The binder, a nanobody, covers a mostly helical surface on a putative DNA-binding protein from Clostridium thermarum, where nonpolar side chains lie among polar and charged ones.

Target sequence: MENHVEMSMLMGFYGTLLTEKQQDILSMYYDENLSLAEISEITNTSRQAIHDIIRRCHKQLLEYEEKLKLKENSIRNTEAKHSLLNSIRELKENISDSACREKIEAIEQEILKLL

Starting nanobody: EVQLVESGGGLVQTGGSLRLSCTASGSLSSFILMGWYRQVPGTQYELVAGISGGGYTEYEDSVKGRFTISRDNAKNTLYLQMNSLKPEDTGMYYCAGLKRGARRLSWGQGTQVTVSS

Modelled complex:
Amino acid sequence: MENHVEMSMLMGFYGTLLTEKQQDILSMYYDENLSLAEISEITNTSRQAIHDIIRRCHKQLLEYEEKLKLKENSIRNTEAKHSLLNSIRELKENISDSACREKIEAIEQEILKLL
Amino acid sequence: EVQLVESGGGLVQTGGSLRLSCTASGSLSSFILMGWYRQVPGTQYELVAGISGGGYTEYEDSVKGRFTISRDNAKNTLYLQMNSLKPEDTGMYYCAGLKRGARRLSWGQGTQVTVSS
Repeated sequence: MENHVEMSMLMGFYGTLLTEKQQDILSMYYDENLSLAEISEITNTSRQAIHDIIRRCHKQLLEYEEKLKLKENSIRNTEAKHSLLNSIRELKENISDSACREKIEAIEQEILKLL
Repeated sequence: EVQLVESGGGLVQTGGSLRLSCTASGSLSSFILMGWYRQVPGTQYELVAGISGGGYTEYEDSVKGRFTISRDNAKNTLYLQMNSLKPEDTGMYYCAGLKRGARRLSWGQGTQVTVSS
């Protein structure tokens, strides 16, 4: 139940796969930094039940990322985008033909739009 | 779509300091998480520092004690204070944020940090 930044990130990607109650409790714990006692008072739910919910959802979120890799793929896609843009811009610098440059610029805009 | 714009990068000597800024076109409070990533030449992007909506911070081990992430919601700006810079810190630094339910991080275009020996 440590690593609040990582869990906040996984909540962003996978939170909608959890129930609304689970989302609220995890947000209070990971995003808002509330203690189990504070969450218990707000939700009128025992500290033990809050702890159990957080523990189960923590394991669930890690499992979702292990299987689906939405976070990892998002980072990898951004790396690929930046690499493609760098390559396209280098190519454009070495081409003077106006029709070719226009096509290169169109490709650049597609990369910026899609990725 | 929210745009993130970084500034504050540059050339600095070993032991120096830089402060990176990231300004959002929309409200920073719409992000449940923000952070700074970097790409050291020849490597993949790695999280350098992150900050949650509740103010929890996390740092990559090699920058702990030297870098400080902070957020000023009133100024709509995320900061990275980088002290005691080393040549190993040279790289492209990106501001990134995640909104609840998003399947993609929002990214800035990056700012270069170069630390000379």

Residues are numbered sequentially along each chain, with no antibody numbering scheme. Every structure here is computed, and every effect comes from comparing predicted complexes rather than from measurement.

## L105A

In the binder's CDR3 loop, L105 hydrogen-bonds through its backbone to target S74. Does predicted binding drop with L105A?

Yes, it drops sharply, and the starting design remains the current lead. The variant has no reliable pose. Alanine can make the same backbone bond, so the loss probably comes from removing leucine's nonpolar bulk.

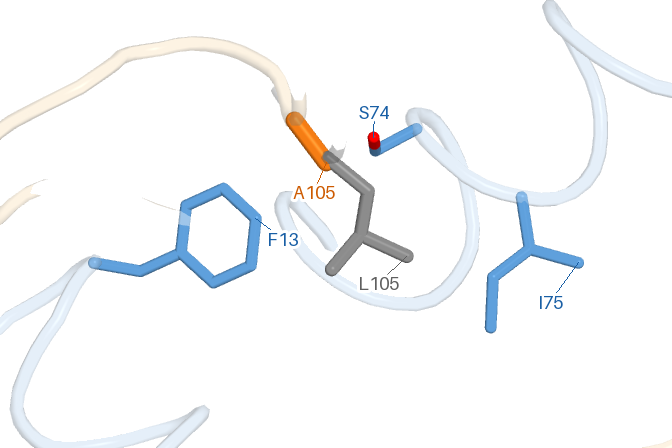
L105A beside target F13, S74 and I75, with the old side chain gray, the new one orange and target residues blue. Throughout, dashed lines are the polar contacts of just the one model drawn; only those that persist from model to model count as bonds in the text.

## I51F+T57M+E58T

In the binder's CDR2, I51 and T57 graze target V5, while E58 rests against target N3 and V5. Is binding preserved, improved or reduced following I51F+T57M+E58T?

It is predicted to be greatly reduced, and the variant is set aside. Its placement on the target is uncertain, and the loss cannot be assigned to any one substitution.

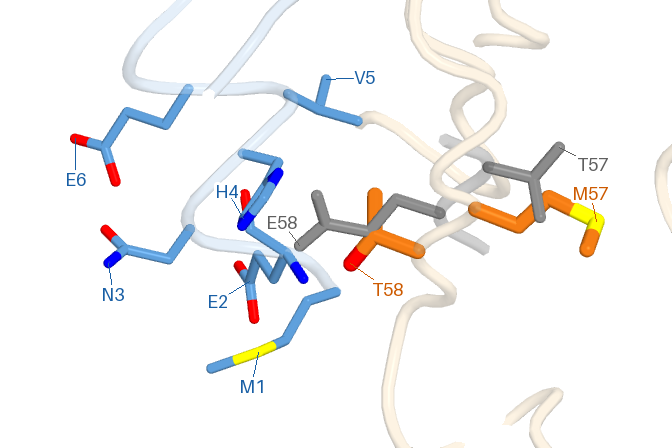
E58T and T57M with target residues M1 through E6.

## E58S+R104I+L105R

Binder E58 lies against target N3 and V5. In CDR3, R104 hydrogen-bonds to the backbone of target L115, and the L105 backbone bonds to target S74. How does E58S+R104I+L105R affect recognition of the target?

Predicted recognition suffers badly, so the current lead stays. No dependable complex emerges. The substitutions move charges around in two loops, and their effects cannot be separated.

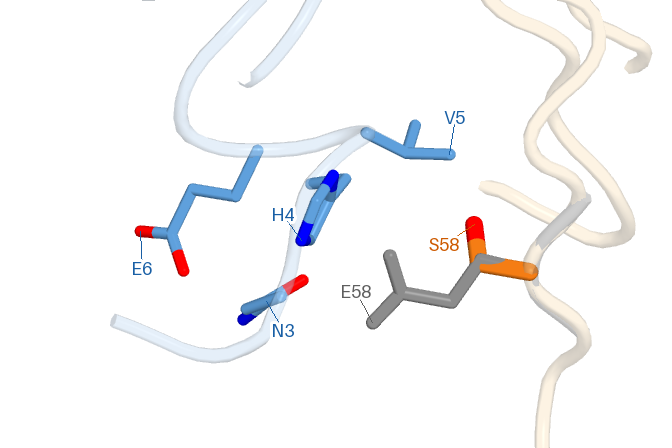
E58S overlaid on the earlier design's pose, with target N3, H4, V5 and E6.

## G50S

G50, in the binder's CDR2, makes only glancing contact with target V5. What's the binding verdict on G50S?

It is unfavorable: predicted binding is much weaker, and glycine stays. There is no trustworthy pose to inspect, but the position may lack room for even a small side chain, or may need glycine's backbone freedom.

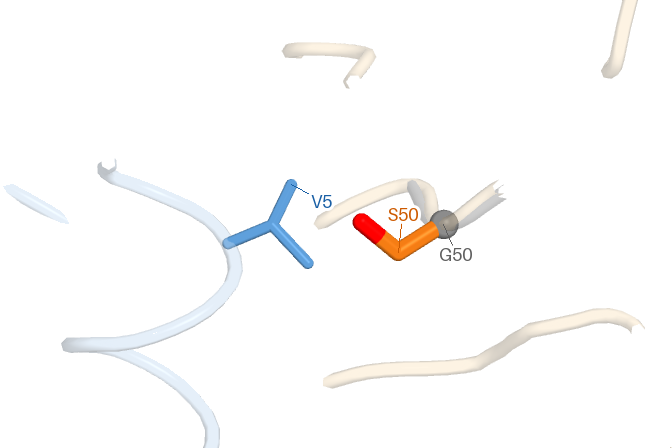
G50S overlaid on the earlier design's pose, with target V5.

## T57I

Binder T57 sits in CDR2, just brushing target V5. Does T57I tend to improve or spoil binding?

It seems to do neither in the prediction, and it is not carried forward. Isoleucine brushes V5 just as threonine does, which suggests that the threonine hydroxyl contributes little here.

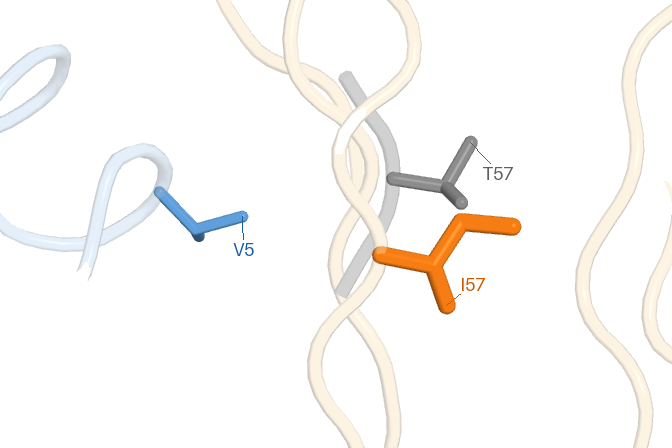
T57I with target V5.

## G101D

In CDR3, binder G101 shares a backbone-to-backbone hydrogen bond with target G12. Does predicted binding drop with G101D?

No, it climbs, and this variant becomes the current lead. D101 lies against target T16, and binder R103 now makes the backbone bond to G12. Binder I32 gains contact with target D31, and binder L105 with target M9, although binder R100 loses its salt bridge to D31. The benefit may come from the loop settling differently, more than from the added charge.

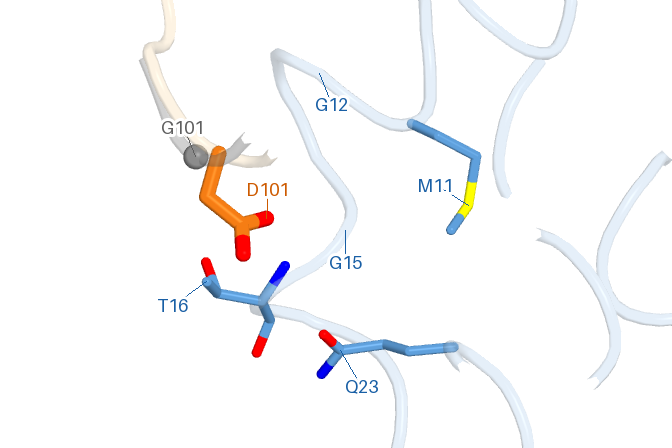
G101D with target M11, G12, G15, T16 and Q23.

## G50M

Binder G50 still only skims target V5. Is binding preserved, improved or reduced following G50M?

Modelled binding is severely reduced, and the current lead is unchanged. The variant cannot be placed with confidence. Both small, polar serine and long, nonpolar methionine fare poorly here, so the difficulty is probably having a side chain at all.

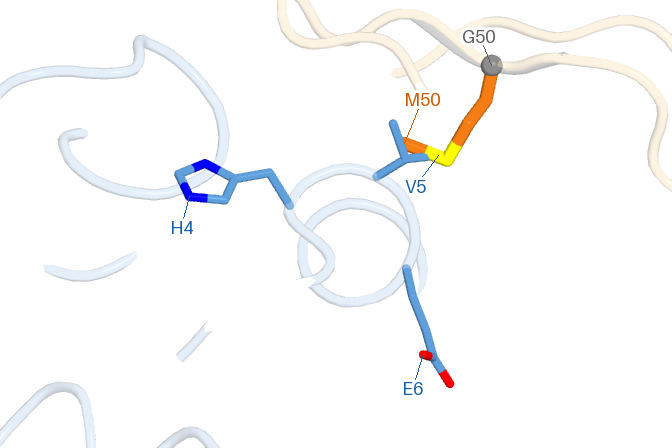
G50M overlaid on the earlier design's pose, with target H4, V5 and E6.

## E58F

In the current lead, E58 of CDR2 leans on target V5. What does E58F do to recognition of the target?

Recognition is predicted to suffer heavily, and glutamate stays. No clear binding arrangement is found. A nonpolar ring might seem a good partner for valine, but it may be too bulky, or the site may need glutamate's polar end.

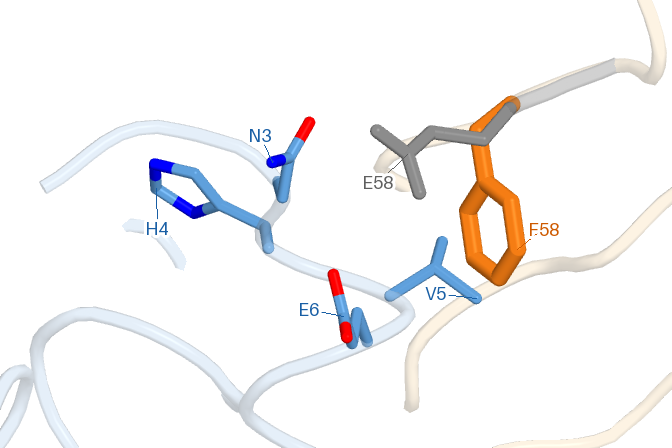
E58F overlaid on the earlier design's pose, with target N3, H4, V5 and E6.

## L105V

Binder L105 now nestles against target M9 and I75, nonpolar residues from separate helices. What's the verdict on L105V?

It is unfavorable, with far weaker predicted binding, and the variant is dropped. Its pose is unresolved. Valine is nonpolar but shorter than leucine, so, like alanine, it probably cannot span this patch.

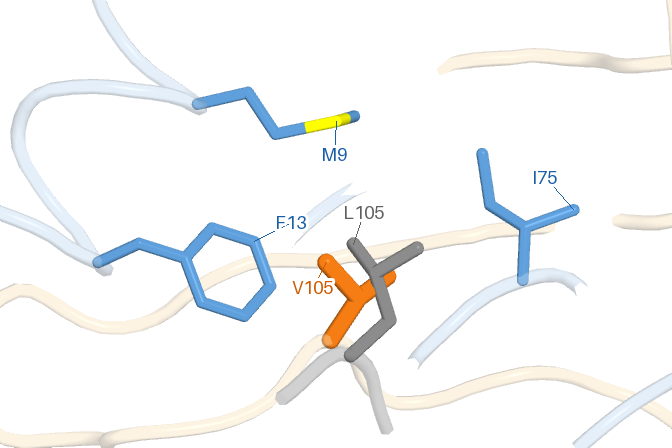
L105V with target M9, F13 and I75.

## E58I

Binder E58 contacts target V5 with a flexible, acidic side chain. Does E58I tend to improve or spoil binding?

It is predicted to spoil it badly, leaving the current lead in place. Again there is no reliable pose. Isoleucine is smaller than phenylalanine, so ring bulk alone cannot explain both losses. Glutamate's charge or flexibility may matter, which also fits the combined variants carrying threonine or serine here.

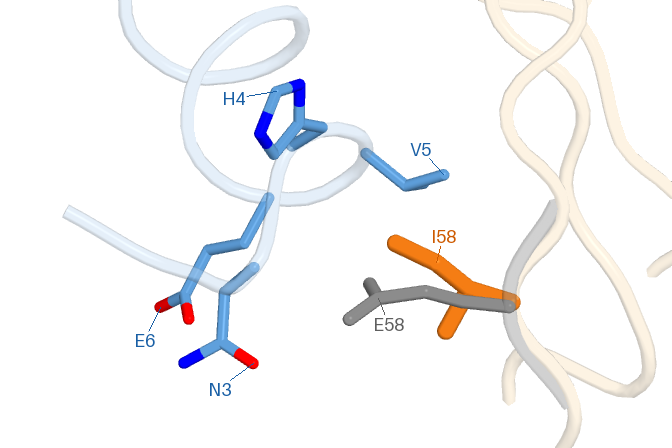
E58I overlaid on the earlier design's pose, with target N3, H4, V5 and E6.

## R100M

R100, in the binder's CDR3, hydrogen-bonds to target S27. Does predicted binding drop with R100M?

Yes, it drops steeply, and arginine is retained. The modelled complex is too uncertain to read. Methionine keeps much of arginine's length but lacks its hydrogen-bond donors and positive charge, which probably suit the target surface around S27 and the acidic D31.

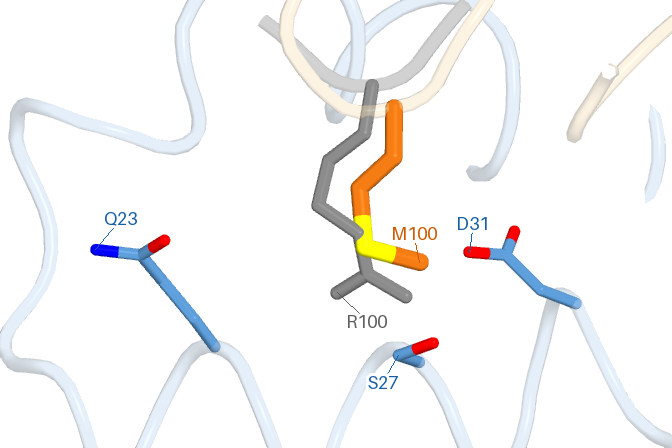
R100M overlaid on the earlier design's pose, with target Q23, S27 and D31.

## G53E

Binder G53, in CDR2, lightly touches target D31. Is binding preserved, improved or reduced following G53E?

Computed binding is strongly reduced, so the substitution is discarded. The variant has no well-defined placement. Glutamate would plausibly crowd or repel D31, and losing glycine may also strain the loop.

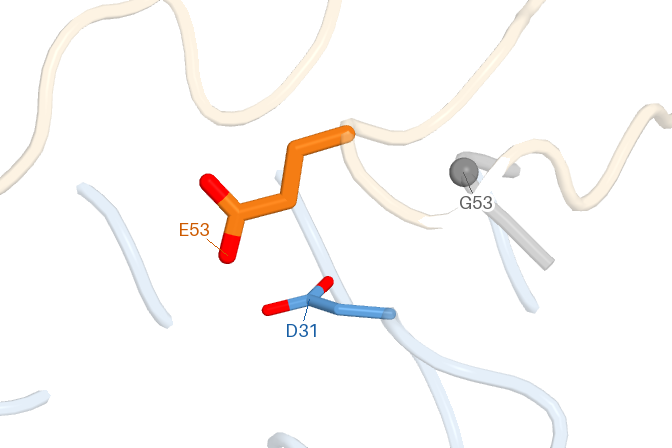
G53E with target D31.

## L33A

In CDR1, binder L33 presses against target V5 and M9. How does L33A affect recognition of the target?

Predicted recognition improves, and L33A joins G101D in the current lead. A33 only grazes target V5, S8 and M9, while binder S52 gains contact with V5. The smaller side chain may let neighboring CDR2 settle closer, outweighing the direct contact given up.

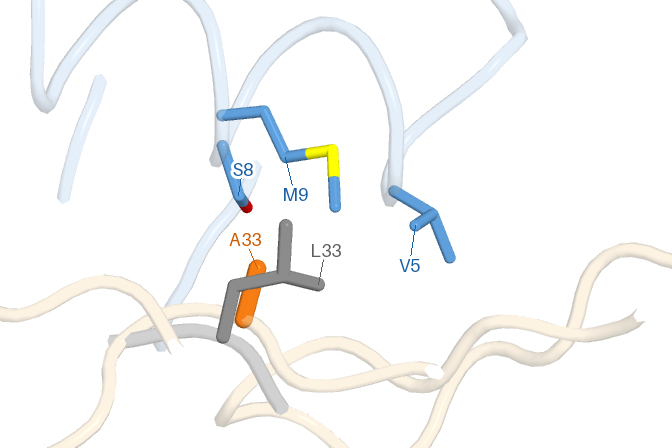
L33A with target V5, S8 and M9.

## I32R

Binder I32, also in CDR1, lies against target M11 and D31. What's the binding verdict on I32R?

It is favorable: predicted binding is stronger, and this becomes the current lead. R32 contacts target S8, M11, G12 and D31, hydrogen-bonds to the S8 backbone and forms a salt bridge with D31. Arginine seems to suit this mixed surface, with a hydrocarbon stem for methionine and a positive tip for aspartate. The gain comes even though binder L98 loses contact with target G12 and binder E58 now sits near the like-charged target E6.

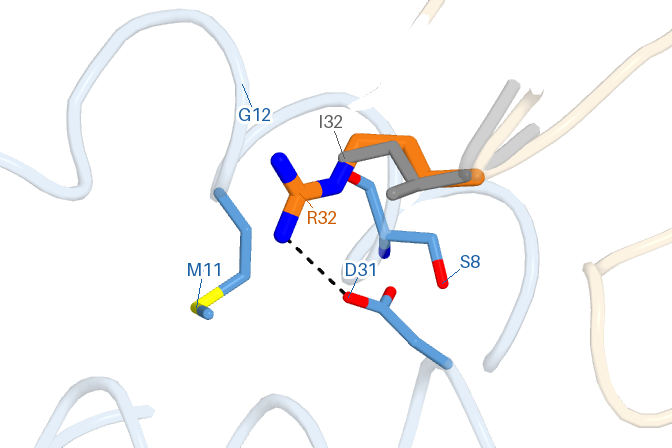
I32R with target S8, M11, G12 and D31.

## S52T+Y56K+L105F

In CDR2, binder S52 touches target H4 and V5, and binder Y56 rests on target H4 and N33, hydrogen-bonding to the latter. In CDR3, L105 meets target M9 and I75. Does S52T+Y56K+L105F tend to improve or spoil binding?

It is predicted to improve it, and all three substitutions enter the current lead. T52 adds contact with target D31, K56 keeps both neighbors without the hydrogen bond, and F105 reaches target F13 and K71 as well as M9 and I75.

Elsewhere, the backbone of binder R32 gains a hydrogen bond to target S8, and that of binder G53 gains one to the target D31 backbone. Binder E58 regains target N3 and is no longer close to target E6. The ring's wider coverage is a plausible contributor, but no substitution can be credited alone.

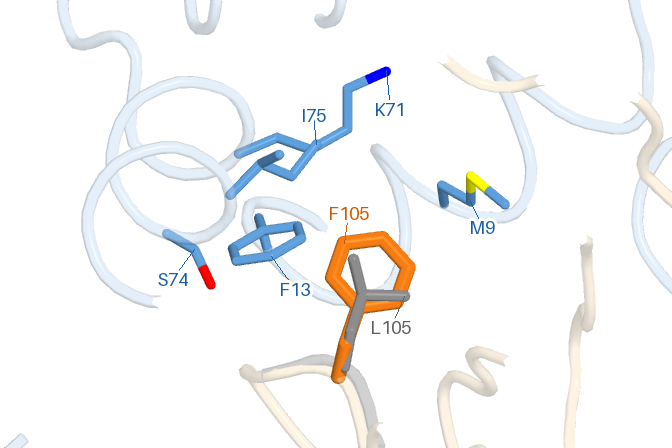
L105F with target M9, F13, K71, S74 and I75.

## F105G

Binder F105 spreads across target M9, F13, K71 and I75. Does predicted binding drop with F105G?

Yes, it falls a long way, and phenylalanine stays. G105 scarcely reaches target M9, F13 and S74, and binder R32 loses its hydrogen bonds to target S8 and its contact with target M11. New framework contacts, from binder Y37, Y45 and L47 to target E6, E79 and V5 respectively, do not compensate. As with alanine and valine, too little side chain probably leaves this patch unfilled.

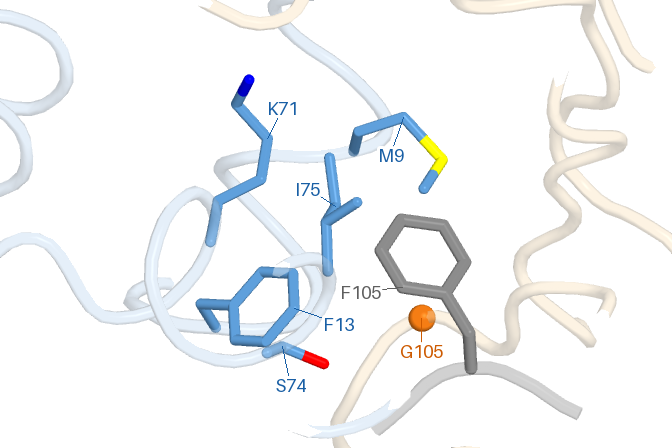
F105G with target M9, F13, K71, S74 and I75.

## What this target wants

The best design overall carries I32R+L33A+S52T+Y56K+G101D+L105F. It is predicted to bind far better than the starting nanobody, with a confidently modelled interface.

Final sequence: EVQLVESGGGLVQTGGSLRLSCTASGSLSSFRAMGWYRQVPGTQYELVAGITGGGKTEYEDSVKGRFTISRDNAKNTLYLQMNSLKPEDTGMYYCAGLKRDARRFSWGQGTQVTVSS

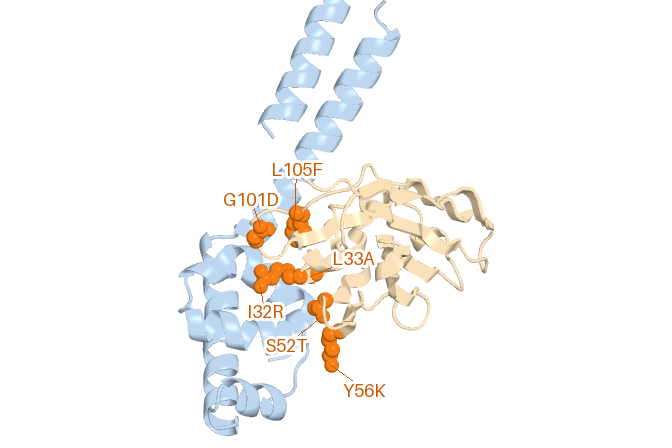
The whole final complex, with the target pale blue, the binder pale orange and side chains that differ from the start as orange spheres.

The predictions favor a large nonpolar side chain at binder position 105, leucine or phenylalanine, over target M9 and I75. They also favor positive charge facing the target's acidic pair: in the final model, binder R32 forms a salt bridge with target D31, and binder R100 with target D31 and E32. Alanine is preferred to leucine at binder position 33. Aspartate is preferred to glycine at 101, perhaps indirectly, since it is not among the final design's main contacts.

In CDR2, the predictions favor keeping G50, G53 and E58. The backbones of binder G53 and G54 bond to target D31, while binder T52, K56 and E58 together cover target N3, H4 and V5. The framework residues Y37, Q39, Q44, Y45, Y94 and W107 cover the target helix from I75 to H82, though no variant tests them.

The changes to avoid in the binder, by these predictions, are shrinking position 105, adding a side chain at 50, placing an acid at 53 beside target D31, and exchanging E58 or R100 for a nonpolar residue.